Engineer: The target is a DUF7710 domain-containing protein from Bacteroidota, possibly just one domain of it, and the binder is an antibody Fv.

Target sequence: MTEVWVFHGAGGRFTSGVFSTQAQAEVFINRYRLTGILTKYPVDSSAYDWAIQEKLFTPTKPAHYEAGFIQRFTTASQEHYHYDPDDLG

Starting heavy and light chains: VH: EVKLVESGEGLVKPGGSLKLSCAASGFDFDDYWMSWVRQTPEKRLDWVAYIEDEVEAKYYADTVKGRFTISRDNARNTLYLQMSSLKSEDTAMYYCTRGGGKDYYHTFGVWGTGTTVTVSS VL: DIVMTQSQKFMSTSVGDRVSVTCKASQNVSSRVAWYQQKSGQSPKVVIYSASTRQSGVPDRFTGSGSGTDFTLTISNVQSEDLAEYFCHQDHSNPPTFGGGTKLEIK

Predicted complex (target, then binder):
Amino acid sequence: MTEVWVFHGAGGRFTSGVFSTQAQAEVFINRYRLTGILTKYPVDSSAYDWAIQEKLFTPTKPAHYEAGFIQRFTTASQEHYHYDPDDLG
Amino acid sequence: EVKLVESGEGLVKPGGSLKLSCAASGFDFDDYWMSWVRQTPEKRLDWVAYIEDEVEAKYYADTVKGRFTISRDNARNTLYLQMSSLKSEDTAMYYCTRGGGKDYYHTFGVWGTGTTVTVSS
Amino acid sequence: DIVMTQSQKFMSTSVGDRVSVTCKASQNVSSRVAWYQQKSGQSPKVVIYSASTRQSGVPDRFTGSGSGTDFTLTISNVQSEDLAEYFCHQDHSNPPTFGGGTKLEIK
């Protein structure tokens, strides 16, 4: 397994689910009518290293090499999907 | 009052370059993703690019990749679009837009007044 | 890319009528659809987001409905100031994409 799907719910401090496929994540999201973002992450690689390897991010400033920046690094270049619940019928 | 004002309109020949600016006021510019959306003469709305607030990562529509560069100057509350290798299909009204907030940063909640780019021989 | 289709290019109505503008997504977009109103000579403005949530300041005669692939903007008791072009838009996945627009004309 080289990639996982990570669901971060709106208002949550931490990620609330990790799934092997988008379809499995969506079962969880739809079952409970959740709001949030589902993002595909590489396994055994940081988002920072992955983005540089894929040429989706190029460090150009000293700040881009600092621990504070690297530890917070996320990017919408990762494949991701936004969810809102439908109305209850 | 939240306000976005674009500038840099121009008439350019194919292959030319142009830089657009967007002056932002009335909100914490640093806290928002910013975007460019264009409206063609046929009135179609096409997303062009957006830039993240903290990481400043940049995303482009396939039709402009390699030719356009989005950037921001948070000290001046200004968003930019550097356009090069312009084509006739880039002719449009270009709008600066602000995202709708944390969970809606891809929803274009605030729009500027627009600036016209015309590419013709 | 997700294609947003507004099959009605023009719609004609009268003050006081009820009109519905439809939008179909080429794949499931959850409820991540927004509706934009653009009056002649003006910039677009968002009127509905999250499929059914009205933006602050938008009259309650504007309602949004739908989820998945089929979405509708309904304007009840149409007023002359509702003369505009209406665009649907999805932000479920990148790239964000717009429908082709529906121009509402008042007789």

What does the site look like?

Analyst: The heavy chain covers the target's Lys61 and its stretch from Arg72 to Ser77. The light chain, helped by heavy CDR3, meets the strand carrying Tyr81, His82 and Tyr83 and the loop residue Asp84. Numbering runs sequentially along each chain, without an antibody scheme. All structures and binding effects here come from a prediction model, not from laboratory measurement.

Engineer: The first round pairs heavy E52H with light H92W. How does it fare?

Analyst: It comes out behind in the prediction. Heavy Glu52, in CDR2, hydrogen-bonds to the backbone of target Ala76. Light His92, in CDR3, lies against target Tyr81 and Tyr83 and bonds to the backbone of His82. The variant has no reliable pose, so either substitution could be responsible.

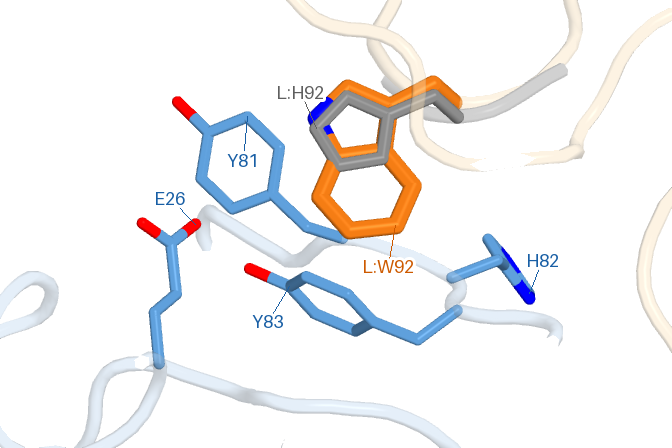
Light H92W, overlaid on the earlier pose near target Tyr81, His82 and Tyr83, with the old side chain gray, the new one orange and target residues blue. Here and below, any dashes link polar atoms that lie close in one sampled model; some don't hold up in repeat predictions, and the text doesn't count them.

Engineer: What about heavy E54D with light S52N?

Analyst: Predicted binding is weaker. Heavy Glu54 forms a salt bridge with target Arg72, while light Ser52 only grazes target Asp87. Aspartate keeps the charge but is one carbon shorter, so it may struggle to reach the arginine. The new pose is too uncertain to confirm that.

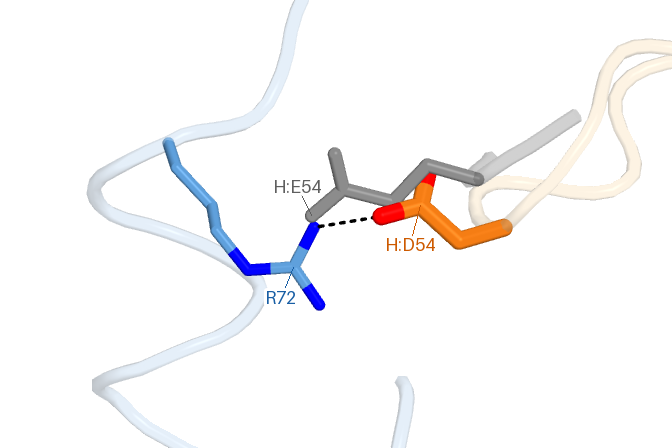
Heavy E54D beside target Arg72.

Engineer: And light S31D alone?

Analyst: The calculation disfavors it. Light Ser31, in CDR1, rests against target Asp84. No dependable pose emerges, but an added carboxylate is plausibly unwelcome beside a loop that also carries Asp86 and Asp87.

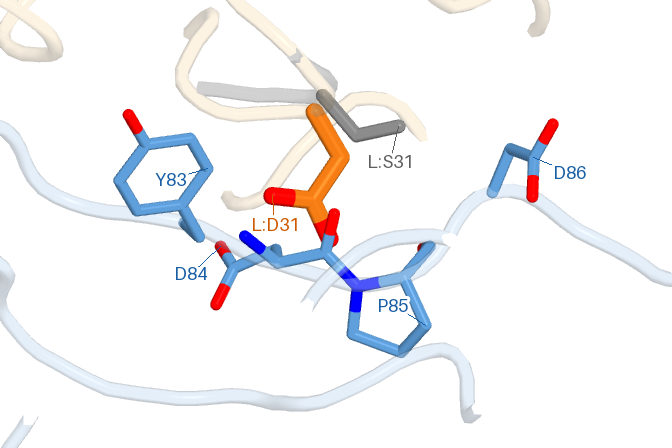
Light S31D, overlaid on the earlier pose near target Tyr83, Asp84, Pro85 and Asp86.

Engineer: How do heavy V55A and light H92F do together?

Analyst: They are inferior by the score. Heavy Val55 packs against target Phe73, and alanine offers less surface to that ring. Phenylalanine at light 92 stays aromatic but lacks histidine's hydrogen-bonding nitrogens. Either loss could matter, and the model cannot place the variant with confidence.

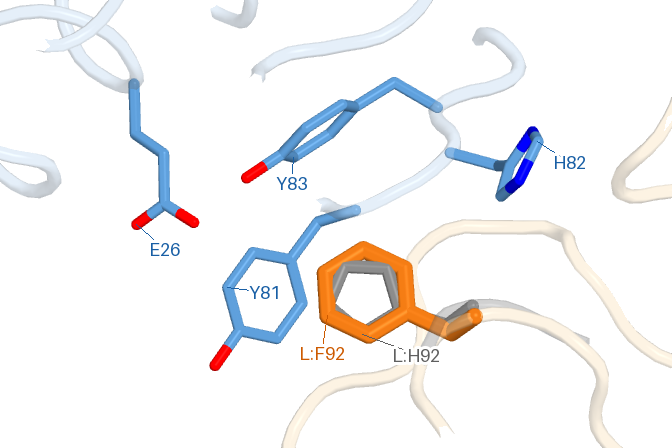
Light H92F, overlaid on the earlier pose near target Tyr81, His82 and Tyr83.

Engineer: What happens with heavy E56Q and light S31R?

Analyst: This is expected to be a weaker binder. Glutamine removes the charge that heavy Glu56 uses in a salt bridge with target Lys61. Arginine at light 31 would seem to suit target Asp84, but it is far larger than serine. With the pose unsettled, the two effects cannot be separated.

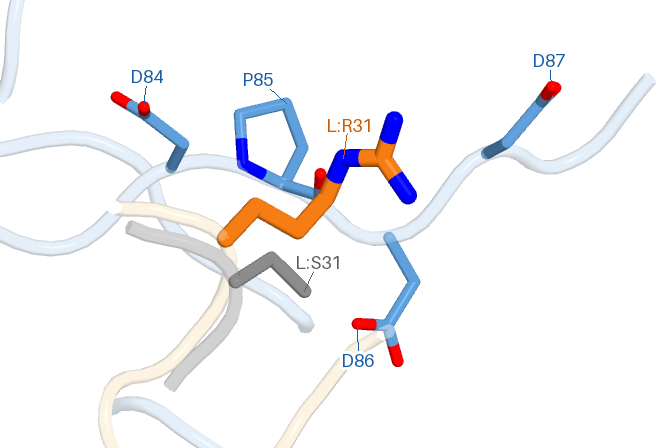
Light S31R beside target Asp84, Pro85, Asp86 and Asp87.

Engineer: Suppose heavy H106S joins light S31Y?

Analyst: The pair falls behind in the prediction, with no trustworthy pose. Heavy His106, in CDR3, only brushes target His80 and His82, so it has little direct contact to lose. Tyrosine may crowd the place light Ser31 occupies against target Asp84.

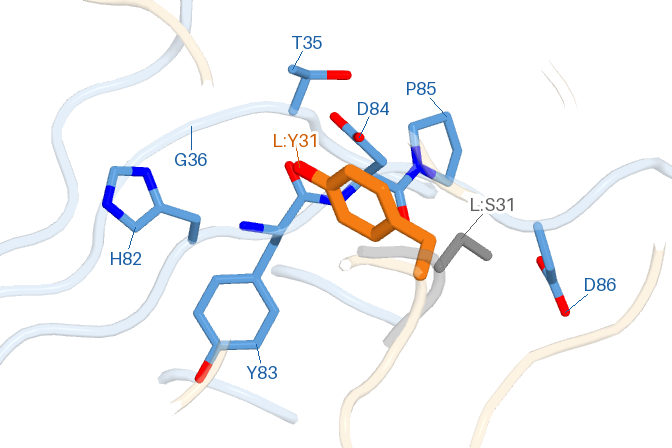
Light S31Y, overlaid on the earlier pose near target His82, Tyr83, Asp84, Pro85 and Asp86.

Engineer: Where do heavy W33F and light S52R land?

Analyst: They come out ahead in the prediction and become the working design. Heavy Phe33, in CDR1, packs on target Ala76 as the tryptophan does. Light Arg52, in CDR2, goes beyond serine's faint contact, hydrogen-bonding to the backbone of target Pro85 and lying against Asp87. Heavy Tyr50 and Glu52 also gain packing on target Ala76 and Thr75, respectively. A long, positive side chain plausibly suits the acidic loop, though the credit belongs to the pair.

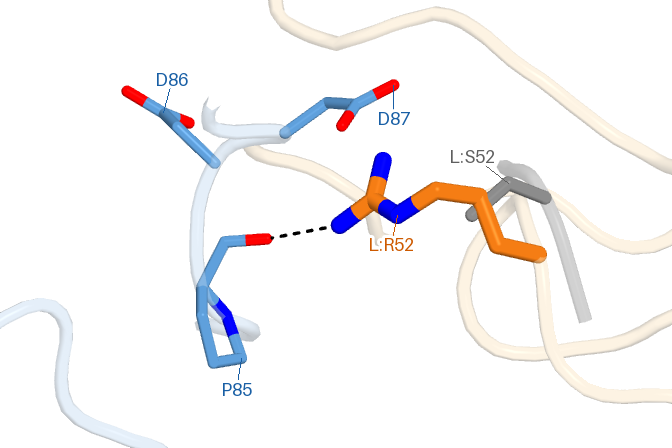
Light S52R beside target Pro85, Asp86 and Asp87.

Engineer: On that background, what do heavy A57V and heavy H106N do?

Analyst: Predicted binding is stronger, and both join the working design. Heavy Ala57, in CDR2, hardly reaches the target, whereas valine packs against target Leu56 and Phe57, although heavy Val55 gives up its own contact with Phe57. Neither histidine nor asparagine at heavy 106 holds a steady contact. The added hydrophobic packing is the likelier explanation, but it is not isolated.

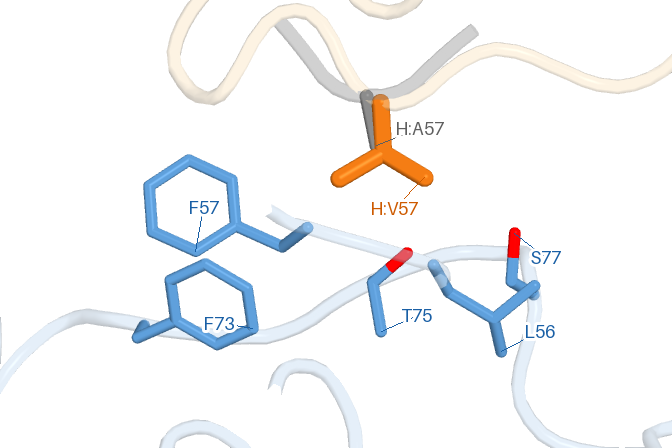
Heavy A57V among target Leu56, Phe57, Phe73, Thr75 and Ser77.

Engineer: How about light S50F by itself?

Analyst: It is strongly disfavored by the calculation. Light Ser50, in CDR2, hydrogen-bonds to target Asp84. Phenylalanine cannot make that bond and would put a bulky, nonpolar ring beside a charge, which may explain why no convincing pose remains.

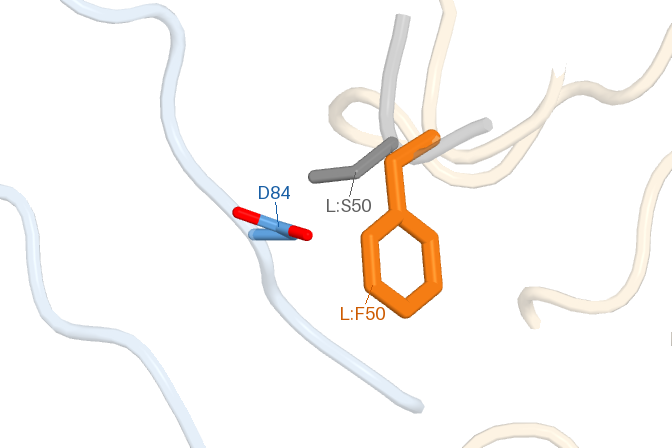
Light S50F beside target Asp84.

Engineer: What comes of heavy V55S with light S31V?

Analyst: Predicted binding is much weaker, and the pose is unresolved. In the working design, heavy Val55 packs on target Phe69 and Phe73, and serine would cover less of them. Light Ser31 touches target Asp84 and bonds to the backbone of Pro85, and valine has no hydroxyl to offer there.

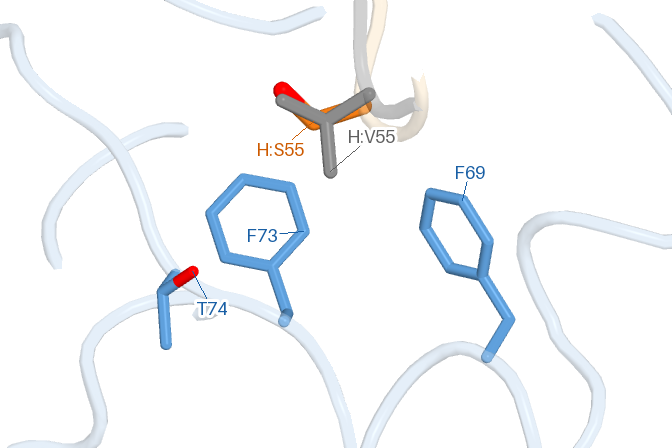
Heavy V55S near target Phe69, Phe73 and Thr74.

Engineer: And heavy Y50F with heavy V55T?

Analyst: This pair is superior by the score and carries forward. Heavy Thr55 keeps the packing on target Phe69 and Phe73 and adds Phe57. Threonine is branched like valine, unlike alanine or serine, so shape may count most here. Heavy Phe50 loses tyrosine's bond to the backbone of target Ala76 but still packs there. Heavy Tyr59 gains bonds to target Thr75 and Ala76, while heavy Phe33, Glu52 and Tyr105 stop packing on Ala76. Neither substitution can claim the gain alone.

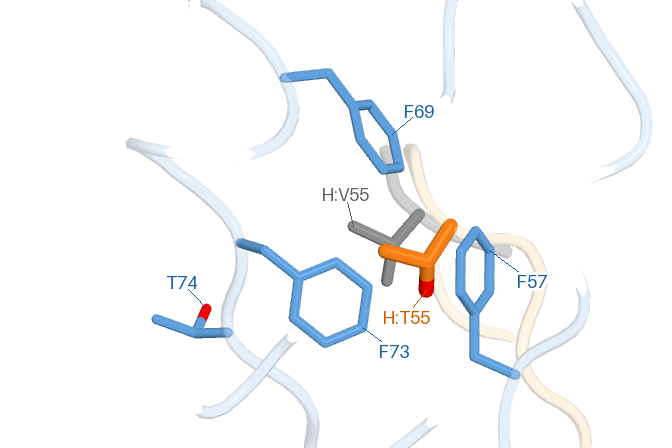
Heavy V55T among target Phe57, Phe69, Phe73 and Thr74.

Engineer: What do light D91W and light H92L give?

Analyst: The variant comes out far behind in the prediction, without a credible pose. Light Asp91 scarcely touches target His82, and tryptophan adds considerable bulk there. Leucine removes the polar ring that light His92 sets against target Tyr81 and Tyr83. Either could disturb the fit along that strand.

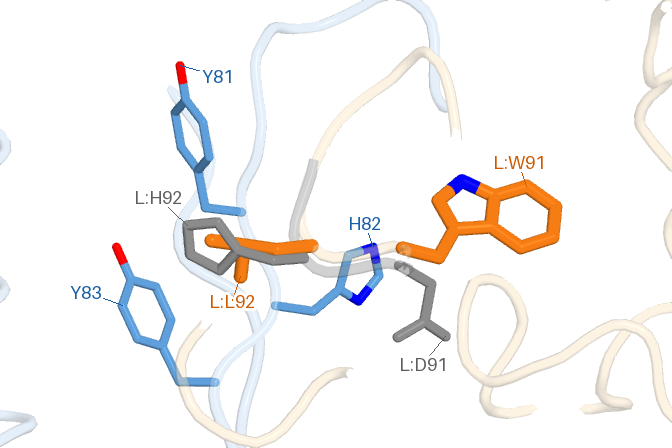
Light H92L and D91W, overlaid on the earlier pose near target Tyr81, His82 and Tyr83.

Engineer: What is the result for light S31E?

Analyst: It is expected to be a much weaker binder. Light Glu31 touches target Asp84, Pro85 and Asp86, but it loses serine's bond to the Pro85 backbone and brings negative charge close to Asp86. Heavy Tyr59 also loses contacts, while light Arg52 gains a salt bridge with target Asp87. Repulsion fits both acidic substitutions here, and the results with arginine, tyrosine and valine suggest that serine's small, polar character matters too.

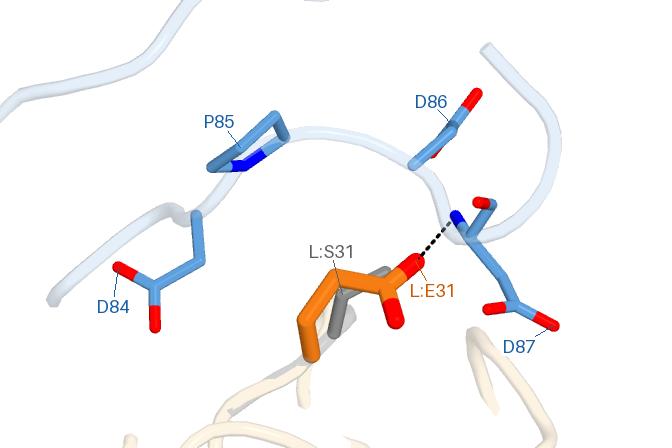
Light S31E beside target Asp84, Pro85, Asp86 and Asp87.

Engineer: How does heavy E54Y with light H92E compare?

Analyst: It is far inferior by the score. Heavy Glu54 packs on target Phe69 and pairs with Arg72, a salt bridge tyrosine cannot make. Glutamate at light 92 removes the ring lying against target Tyr81 and Tyr83. Both are plausible costs, though the new arrangement is too uncertain to read.

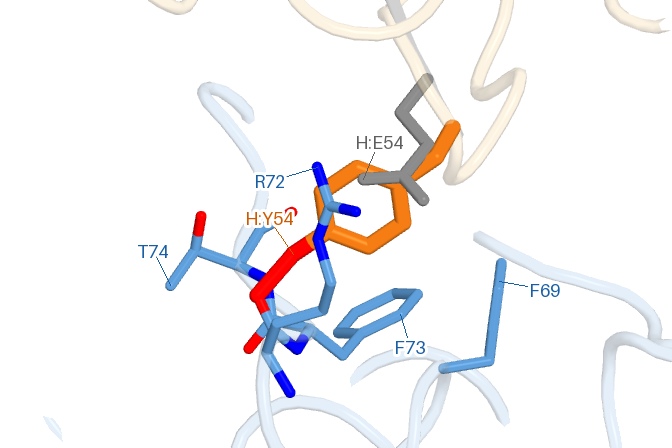
Heavy E54Y near target Phe69, Arg72, Phe73 and Thr74.

Engineer: What about heavy E52T and heavy Y104Q?

Analyst: The calculation heavily disfavors them and finds no firm pose. Heavy Glu52 bonds to target Thr75 and the Ala76 backbone, which the shorter threonine may not reach. Heavy Tyr104, in CDR3, both packs against and bonds to target Asp84. Glutamine can donate a hydrogen bond, but lacks the ring and its reach.

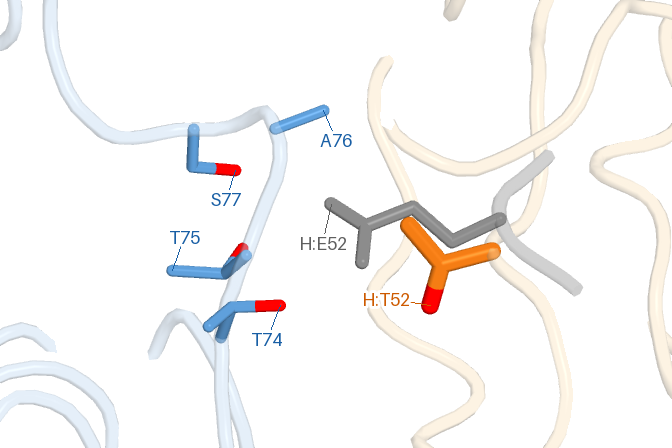
Heavy E52T near target Thr74, Thr75, Ala76 and Ser77.

Engineer: And light S31V together with light H92S?

Analyst: Predicted binding drops sharply, and the placement is unreliable. Valine takes away the light Ser31 hydroxyl near target Pro85, while serine is probably too small to replace light His92 against target Tyr81 and Tyr83. Every variant replacing that histidine has trailed, though always with a second substitution.

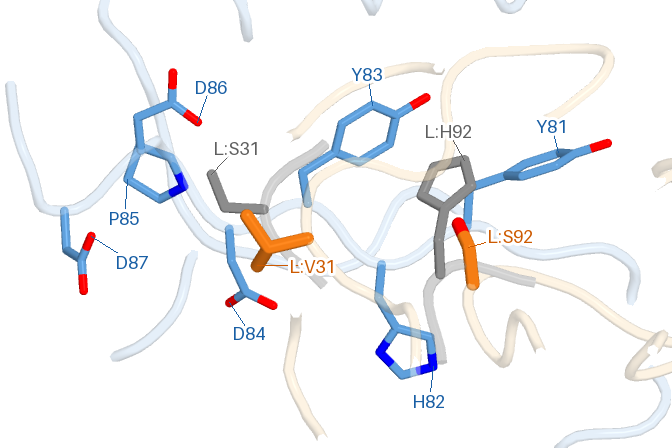
Light H92S and S31V beside the target stretch from Tyr81 to Asp87.

Engineer: How does heavy Y59T fare alone?

Analyst: The calculation favors it, so it enters the working design. Heavy Tyr59, in CDR2, bonds to target Thr75, Ala76 and Ser77 and packs on the last two. Threonine only skims Ser77, while heavy Glu52 gains packing on Ala76. The smaller residue may let its neighbors settle better, but the contacts do not really explain the gain.

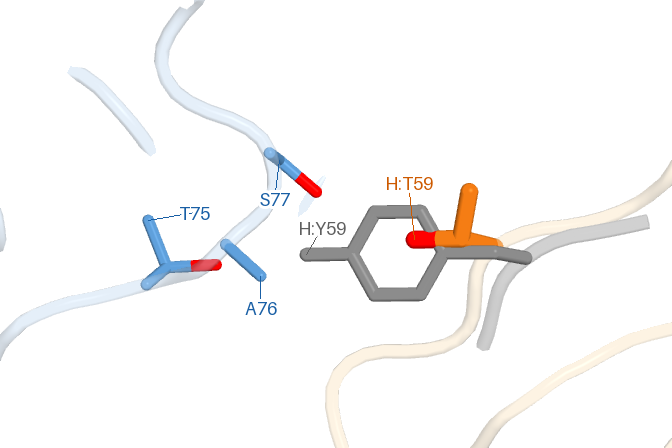
Heavy Y59T near target Thr75, Ala76 and Ser77.

Engineer: What happens with heavy Y105D and light S50H?

Analyst: They come out far behind in the prediction. Heavy Tyr105 bonds to target His80 and packs on His82, whereas aspartate makes no lasting contact. Light His50 keeps serine's bond to target Asp84 and adds packing, but heavy Tyr104 loses its bond to that residue. Bonds from heavy Asp103 to target His82 and from light Gly66 to target Asp87 also disappear, despite some new contacts elsewhere. Both the missing tyrosine and crowding around Asp84 may contribute.

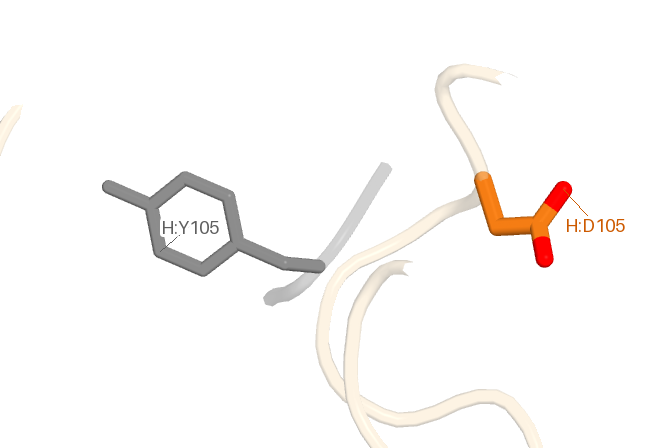
Heavy Y105D, with the earlier binder overlaid on the new pose and no target residue close enough to draw.

Engineer: Which design is best overall?

Analyst: The working design from the Y59T round. It carries heavy W33F, Y50F, V55T, A57V, Y59T and H106N, plus light S52R. Its predicted binding is much stronger than that of the starting design, and its interface is modelled with confidence.

Final heavy and light chains: VH: EVKLVESGEGLVKPGGSLKLSCAASGFDFDDYFMSWVRQTPEKRLDWVAFIEDETEVKTYADTVKGRFTISRDNARNTLYLQMSSLKSEDTAMYYCTRGGGKDYYNTFGVWGTGTTVTVSS VL: DIVMTQSQKFMSTSVGDRVSVTCKASQNVSSRVAWYQQKSGQSPKVVIYSARTRQSGVPDRFTGSGSGTDFTLTISNVQSEDLAEYFCHQDHSNPPTFGGGTKLEIK

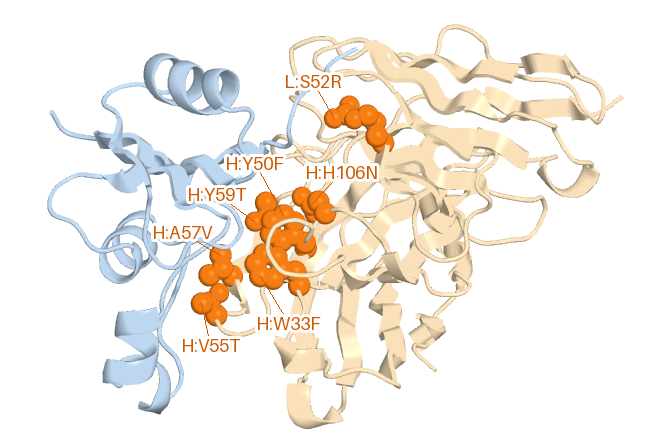
The final complex, with the target pale blue, the binder pale orange and side chains that differ from the start as orange spheres.

Engineer: So what does this target want from a binder?

Analyst: Around the target's acidic loop, the predictions favor hydrogen-bond donors and well-placed positive charge. Light Ser31, Arg32 and Ser50 and heavy Tyr104 surround target Asp84, and light Arg52 reaches Pro85 and Asp87. Along the target strand, they favor keeping polar rings, with light His92 against Tyr81 to Tyr83 and heavy Tyr105 at His80 and His82.

In heavy CDR2, they favor glutamates at 52 and 54, facing target Thr75 and Arg72, and compact branched residues at 55 and 57, facing target Phe73 and Phe57. Phenylalanines at heavy 33 and 50 cover target Ala76, and threonine is preferred to tyrosine at heavy 59.

The clearest things to avoid are an acid at light 31 and a bulky hydrophobic ring at light 50. Shrinking heavy 55 or replacing those glutamates and polar rings also looks costly in the predictions, though that evidence comes from paired substitutions.